The target is a putative pre-16S rRNA nuclease from the Bacteroidota/Chlorobiota group, possibly a single domain of it, and the starting design is a helical minibinder of 77 residues.

Target sequence: MKETIYLAVDFGLKRIGVAASDISKTLAFARGYFPNDEKVFVSILDLVKAENAEKIIIGYPLKFNSTHTHATIPVEKFSKKLNQIFKQNSLSVEIVFMDERLTSKLAQYHVANSEMRLSKRKNKGILDSLSAQIILQDYLDRLNNSNN

Starting design: DEKENLLEALKIILKVLDEMKVKNKFDEKMREALRKGEITEEIEIAIYGNVMNLKRLNRKSGGKFEEDVKEVIRLLQ

The two are predicted to dock like this:
Amino acid sequence: MKETIYLAVDFGLKRIGVAASDISKTLAFARGYFPNDEKVFVSILDLVKAENAEKIIIGYPLKFNSTHTHATIPVEKFSKKLNQIFKQNSLSVEIVFMDERLTSKLAQYHVANSEMRLSKRKNKGILDSLSAQIILQDYLDRLNNSNN
Amino acid sequence: DEKENLLEALKIILKVLDEMKVKNKFDEKMREALRKGEITEEIEIAIYGNVMNLKRLNRKSGGKFEEDVKEVIRLLQ
């Protein structure tokens, strides 16, 4: 029986939103957010160890390879640093990127919660964490549907 | 005692689903609870995440989840 879970990250330049799955990998749960500074890598490492994560899903908008330099370079640097830290700690954690269709679902979520966004402007980190939950839930839904 | 706890939890789920039908009512309650220090930001995040899961479950079932919760409450009383 696998007692591992999946994590998801909503990457932002100022904050990193986080979510985790249950052991059955059917539901996603928001797990808060961290400032995007040098300490974030230790924070994620601690979560990986505490939650027994085997996979991290990172969502980002993907348009064209030629335009990735503006939107994706910070995300790619972030993922490379995570891989280095996981290797240094002898952890086998797979990093998976989610395409822009996931971003479309995040946009739909933000539109549907427009009044919630107005009431939550002071708590932008909450939105980052909820976005990570959406990213993870979409990945889990796709995974479970394809295993039919 | 364990039955009472389950019954109370199910009633809370129905109350949350009902309050989410009224625009901004749930959000206003959450803002007030945070302002009064009755909940922390960590708890607020967890609550909103769980509410999102409840709404998704009920929507995907076409409302059957809510009806099933009502039936379980009736059987436990």

All structures and changes in binding described here come from a computational model, not from experiment.

The binder sits mainly on its helix 3. Its E41 hydrogen-bonds to target Y33, while I45 lies across target A30, G32, Y33 and I126. Binder Y48 and M52 cover a hydrophobic patch that includes target M116, L130 and I134. The binder's G49 backbone and N53 both hydrogen-bond to target Q133, and R56 forms a salt bridge with target D141. Off this helix, binder K23 pairs with target E115. Substitutions always refer to the binder.

## Mutant 1: E41L and M52E

With E41L and M52E, predicted affinity is far lower than for the starting design, and the model finds no reliable complex. Leucine cannot keep the hydrogen bond to target Y33, and glutamate brings a charge to where methionine touched target Y109, L130 and I134. Either could be responsible.

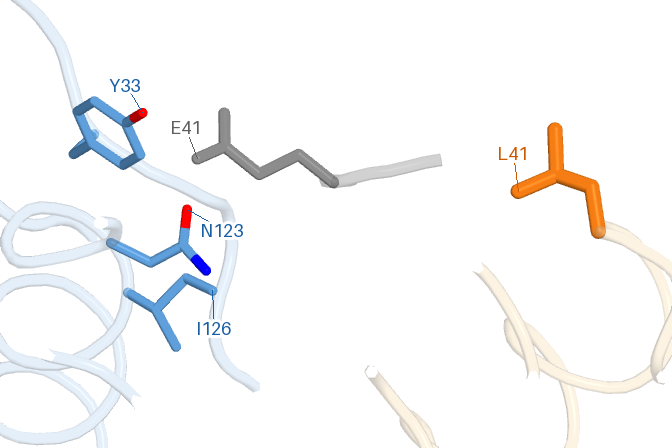
E41L laid onto the earlier pose, with the old side chain gray, the new one orange and target Y33, N123 and I126 blue. The close-ups each come from a single predicted structure, whose polar contacts are dashed; the text follows the consensus of the predictions, so the two can differ.

## Mutant 2: E41R and G49L

Combining E41R with G49L greatly reduces predicted binding, again without a trustworthy pose. Arginine reverses the charge beside target Y33. Leucine adds bulk where the binder backbone comes close enough to hydrogen-bond to target Q133, so crowding is plausible, though the two effects cannot be separated.

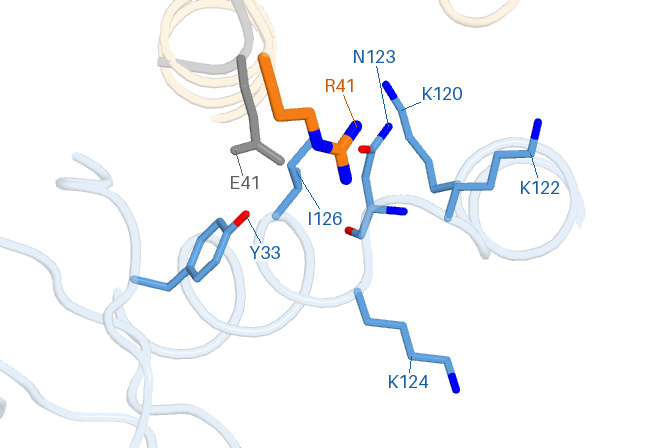
E41R overlaid on the earlier pose near target Y33, K120, K122 and K124.

## Mutant 3: E41A and N53I

For E41A plus N53I, predicted affinity is much lower and the binder's placement is uncertain. Both remove hydrogen-bonding side chains. The amide of N53 bonded to target Q133 and the backbone of target A28, partners that isoleucine would probably leave unsatisfied.

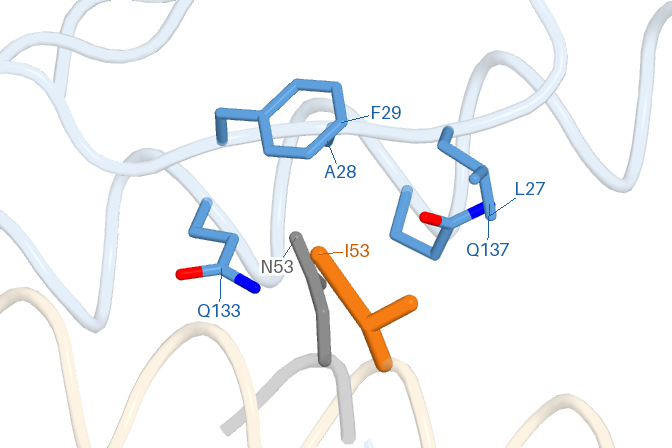
N53I beside target A28, F29 and Q133.

## Mutant 4: E44N and N53Y

E44N and N53Y together leave predicted binding sharply reduced, with no dependable docking. Binder E44 only rested against target I126, whereas N53 made specific hydrogen bonds that a long aromatic side chain is unlikely to reproduce. That makes N53Y the likelier cause, though it is not tested alone.

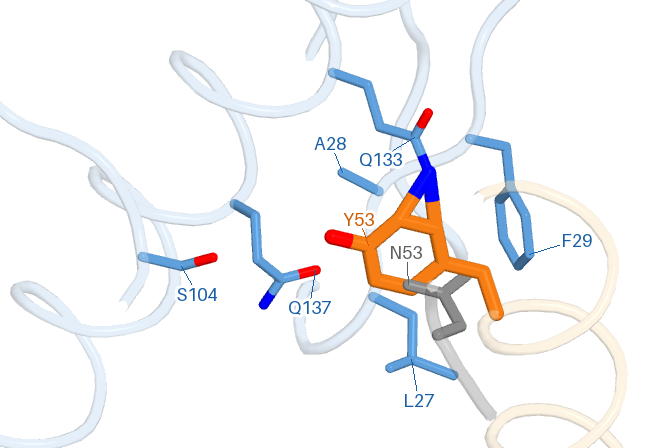
N53Y among target L27, A28, Q133 and Q137.

## Mutant 5: D27E and R31K

The conservative pair D27E and R31K lowers predicted affinity. The longer E27 still touches target M116 and now reaches R117, while binder position 31 has no steady contact either way. Binder N24 gains a hydrogen bond to target R117, but K23 stops packing against target E115. These small trades do not clearly explain the decline.

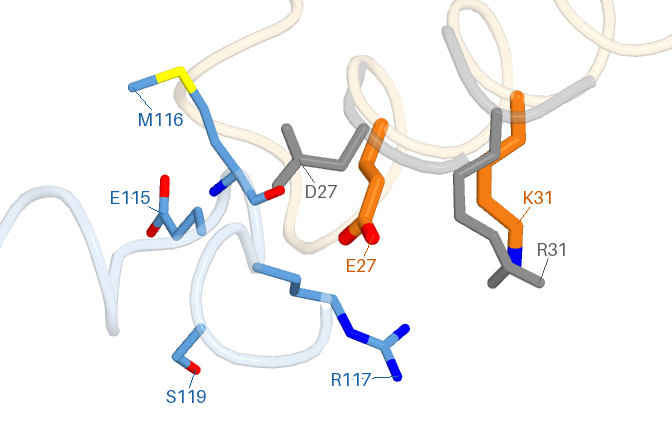
D27E and R31K, with target E115, M116 and R117.

## Mutant 6: E44D and I45P

Predicted binding is heavily reduced by E44D with I45P, and no convincing pose remains. Binder I45 bridged the target's strand at A30 to Y33 and its helix at I126. Proline offers less hydrophobic surface and lacks the backbone NH a helix needs, so it is the main suspect.

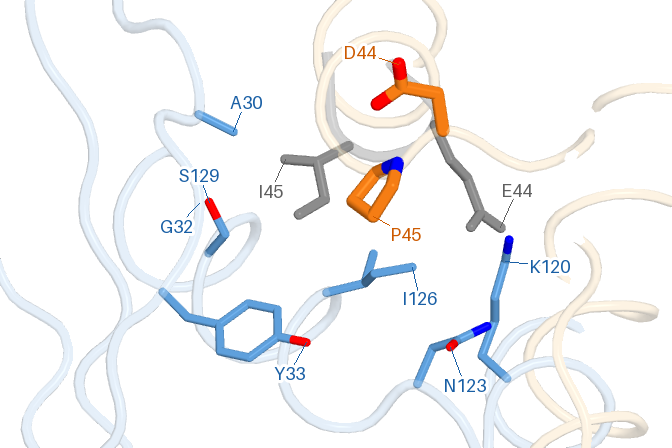
I45P and E44D superimposed on the earlier pose near target A30, G32, Y33 and I126.

## Mutant 7: L34M and R56Y

L34M and R56Y leave predicted binding essentially unchanged. Binder position 34 stays off the interface. Y56 still lies against target Q137 and replaces the salt bridge to D141 with a hydrogen bond, while a few binder contacts lapse, including K23's packing on target E115. A positive charge at 56 seems dispensable.

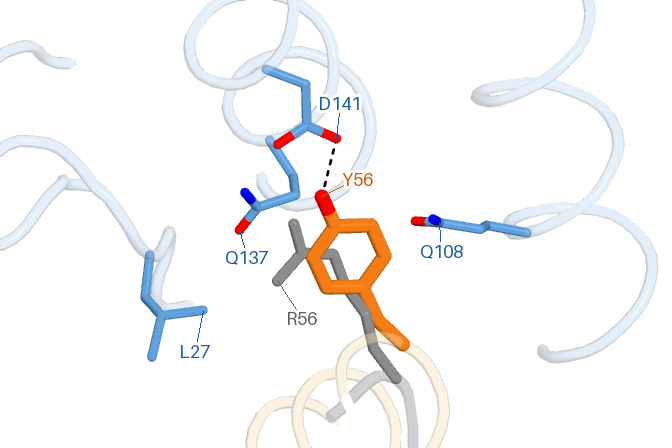
R56Y next to target Q137 and D141.

## Mutant 8: G49N

G49N alone gives far lower predicted affinity and no reliable pose. Glycine's backbone hydrogen-bonded to target Q133, and having no side chain probably lets the helix lie close against the target. This also suggests that G49L could have been enough to account for mutant 2.

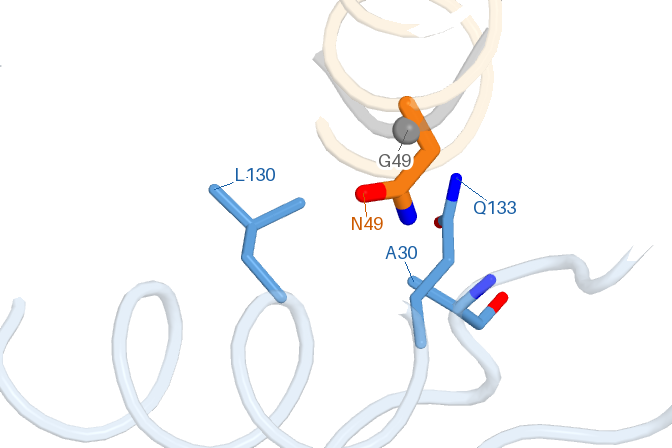
G49N placed on the earlier pose, facing target A30, L130 and Q133.

## Mutant 9: K23R and F26Y

With K23R and F26Y, predicted binding is greatly improved, and this mutant replaces the starting design as the running best. The pose shifts. Binder position 23 gives up its salt bridge with target E115 and only grazes target D22 and I23. Y26 rests on target R31, where phenylalanine had no steady contact.

Binder V22 now packs against target L27 and F29, and N24 also reaches F29. Covering these hydrophobic strand residues may outweigh the lost contacts, including binder D27 with target M116 and Y48 with target L130. Neither substitution can be credited separately.

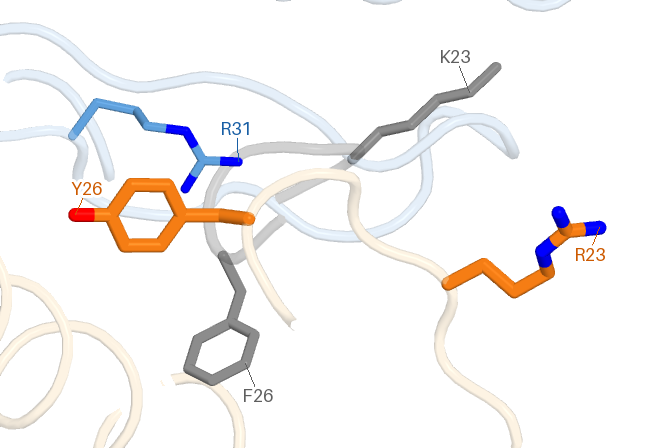
K23R and F26Y with target R31, the old binder laid onto the new pose.

## Mutant 10: I45V and Y48A

Predicted affinity stays about level with the running best after I45V and Y48A. Valine keeps contact with target G32 and I126. Alanine loses tyrosine's contacts with target L118, R121 and I126, including the hydrogen bond to R121, but touches M116 and L130. Smaller hydrophobic residues apparently suffice, perhaps helped by new hydrogen bonds from binder K25 and Q77 to the target backbone.

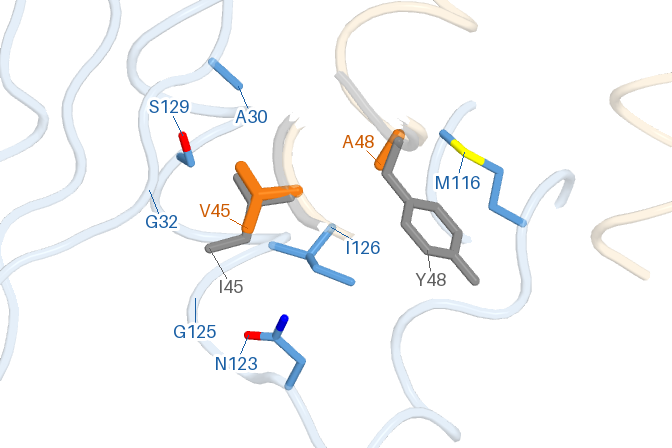
I45V and Y48A near target A30, G32, M116 and I126.

## Mutant 11: N24I

N24I raises predicted affinity and becomes the running best, carrying K23R and F26Y with it. Asparagine touched target F29 and hydrogen-bonded to R31. Isoleucine forfeits that bond but packs against target D22 and F29, and a hydrophobic side chain probably suits the aromatic ring better.

The neighboring loop residues also engage: binder R23 forms a salt bridge with target E3, and K25 reaches the E3 backbone and target I23. Predicted binding improves even though binder N53 loses its hydrogen bond to target Q133.

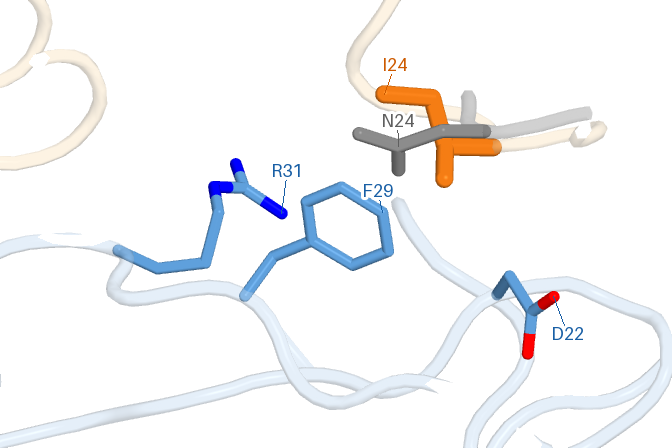
N24I with target D22, F29 and R31.

## Mutant 12: K25S

K25S makes no appreciable difference to predicted binding. Serine keeps a hydrogen bond to target E51 but loses lysine's bond to the E3 backbone and its packing against target I23 and E51. Those contacts seem to add little, and the running best keeps K25.

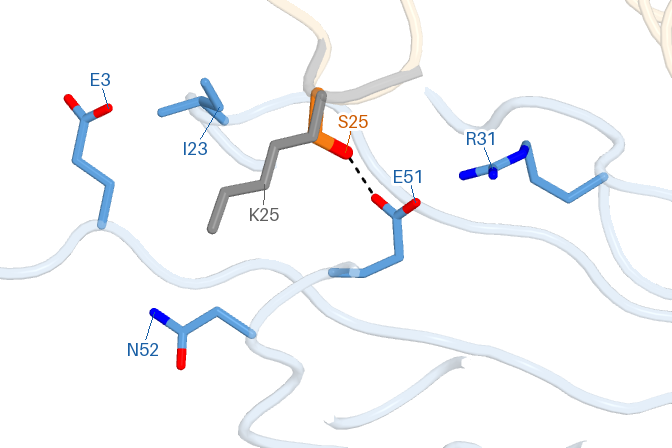
K25S near target E3, I23 and E51.

## Mutant 13: Y26F

Reverting with Y26F leaves predicted affinity much the same. Phenylalanine still lies on target R31 and also touches F29, so the hydroxyl looks unnecessary in this background. That hints that K23R mattered in mutant 9, but I24 is now present too, which clouds the comparison.

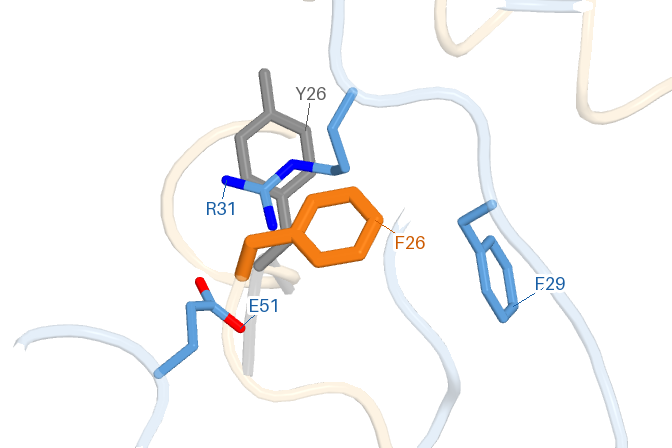
Y26F beside target F29 and R31.

## Mutant 14: K25S and M52L

When K25S is paired with M52L, predicted binding is again about unchanged. Serine behaves as it did alone. Leucine loses methionine's contact with target Q133 but keeps L130 and I134, consistent with this site asking mainly for an aliphatic side chain.

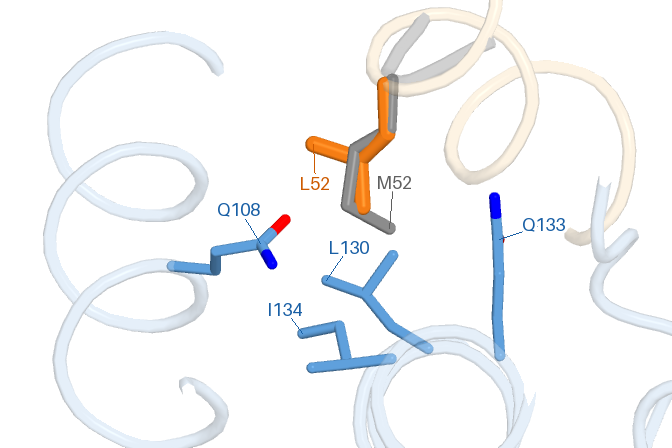
M52L against target L130, Q133 and I134.

## Mutant 15: K21E and M52L

K21E with M52L neither raises nor lowers predicted affinity noticeably. Binder position 21 has no steady target contact with either charge, and L52 again sits on target L130 and I134. Leucine's tolerance here fits the idea that charge was a problem for M52E.

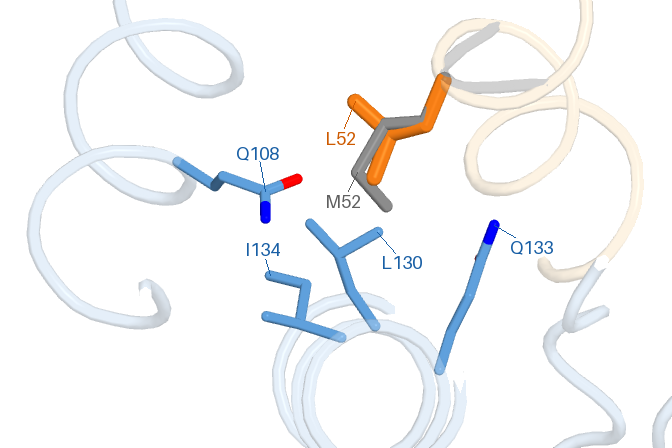
M52L with target Q108, L130, Q133 and I134.

## Mutant 16: R56K

Predicted binding holds steady with R56K. Like arginine, lysine packs against target L27 and Q137 and forms a salt bridge with D141. Together with the earlier tyrosine, this suggests that several side chains able to donate a hydrogen bond will serve.

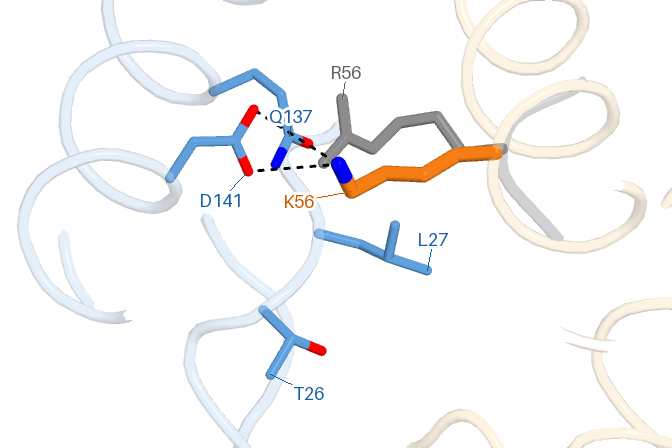
R56K near target L27, Q137 and D141.

## Mutant 17: K25Y and E42R

K25Y and E42R give about the same predicted affinity as the running best. Y25 spreads over target K2, I5, I23 and E51. R42 loses glutamate's salt bridge with target R31, but hydrogen-bonds to the backbone of target R31 and Y33 and touches F34. The new contacts may simply offset the old ones.

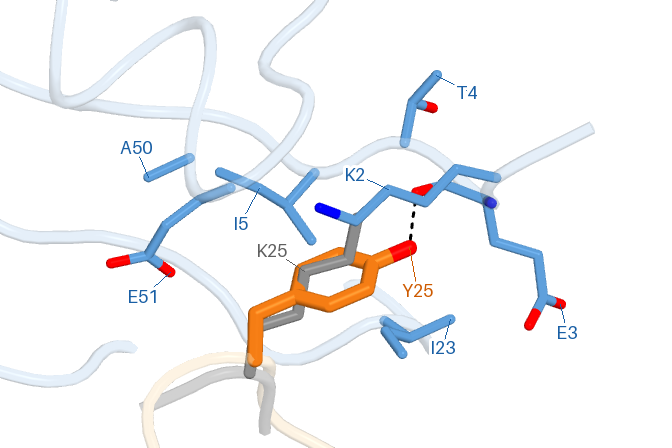
K25Y among target K2, E3, I5, I23 and E51.

## Mutant 18: E44D and A46F

After E44D and A46F, predicted binding is effectively unchanged. The shorter aspartate loses the hydrogen bond to target N123. F46 reaches target F29, but binder I45 loses contact with target A30 and G125, and M52 with target L130. Tolerance of E44D, albeit in a shifted pose, supports proline as the trouble in mutant 6.

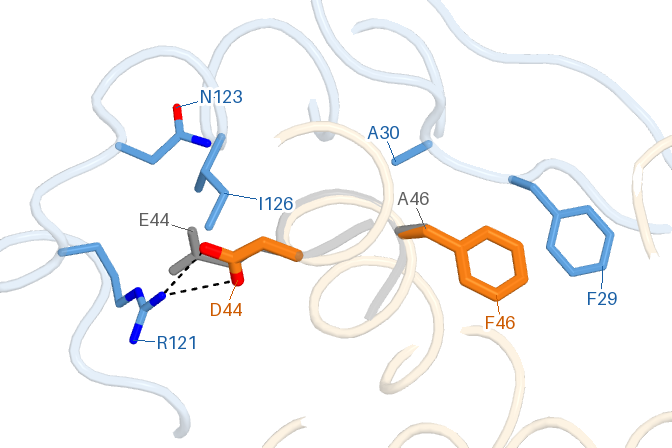
E44D and A46F with target F29, A30 and N123.

## What the predictions favor

The overall best is mutant 11, which carries K23R, N24I and F26Y. Its modelled interface is confident, and its predicted affinity is far higher than the starting design's.

Final design: DEKENLLEALKIILKVLDEMKVRIKYDEKMREALRKGEITEEIEIAIYGNVMNLKRLNRKSGGKFEEDVKEVIRLLQ

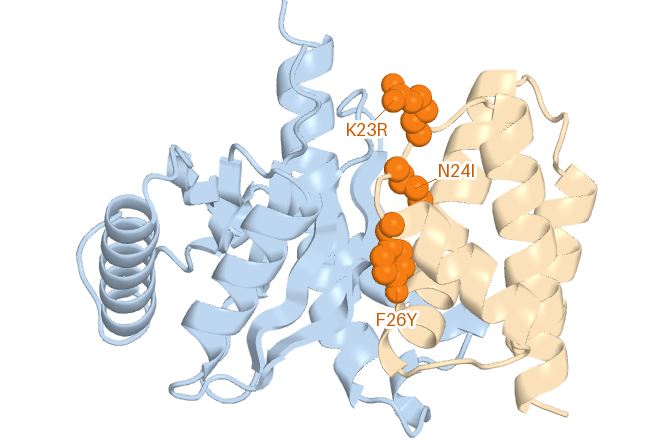
The final complex, with the target pale blue, the binder pale orange and the side chains that differ from the start as orange spheres.

The predictions favor a helix lying close against the target, with glycine at binder position 49 facing target Q133 and aliphatic residues on either side: isoleucine or valine at 45, and methionine or leucine at 52. Binder E41 and N53, which hydrogen-bond to target Y33 and the A28 backbone, are safest kept, although neither was changed alone.

The gains come from the binder's loop and the start of helix 2, where V22 and a hydrophobic residue at 24 cover target F29, R23 pairs with target E3, and either aromatic residue tried at 26 rests on target R31. Binder positions 25, 42, 44, 46, 48 and 56 accept substitutions, often tested in pairs, without predicted benefit.

Above all, the predictions argue against adding a side chain at 49. Proline at 45, a charge at 52 and a bulky replacement at 53 also look best avoided, though that evidence comes only from double mutants.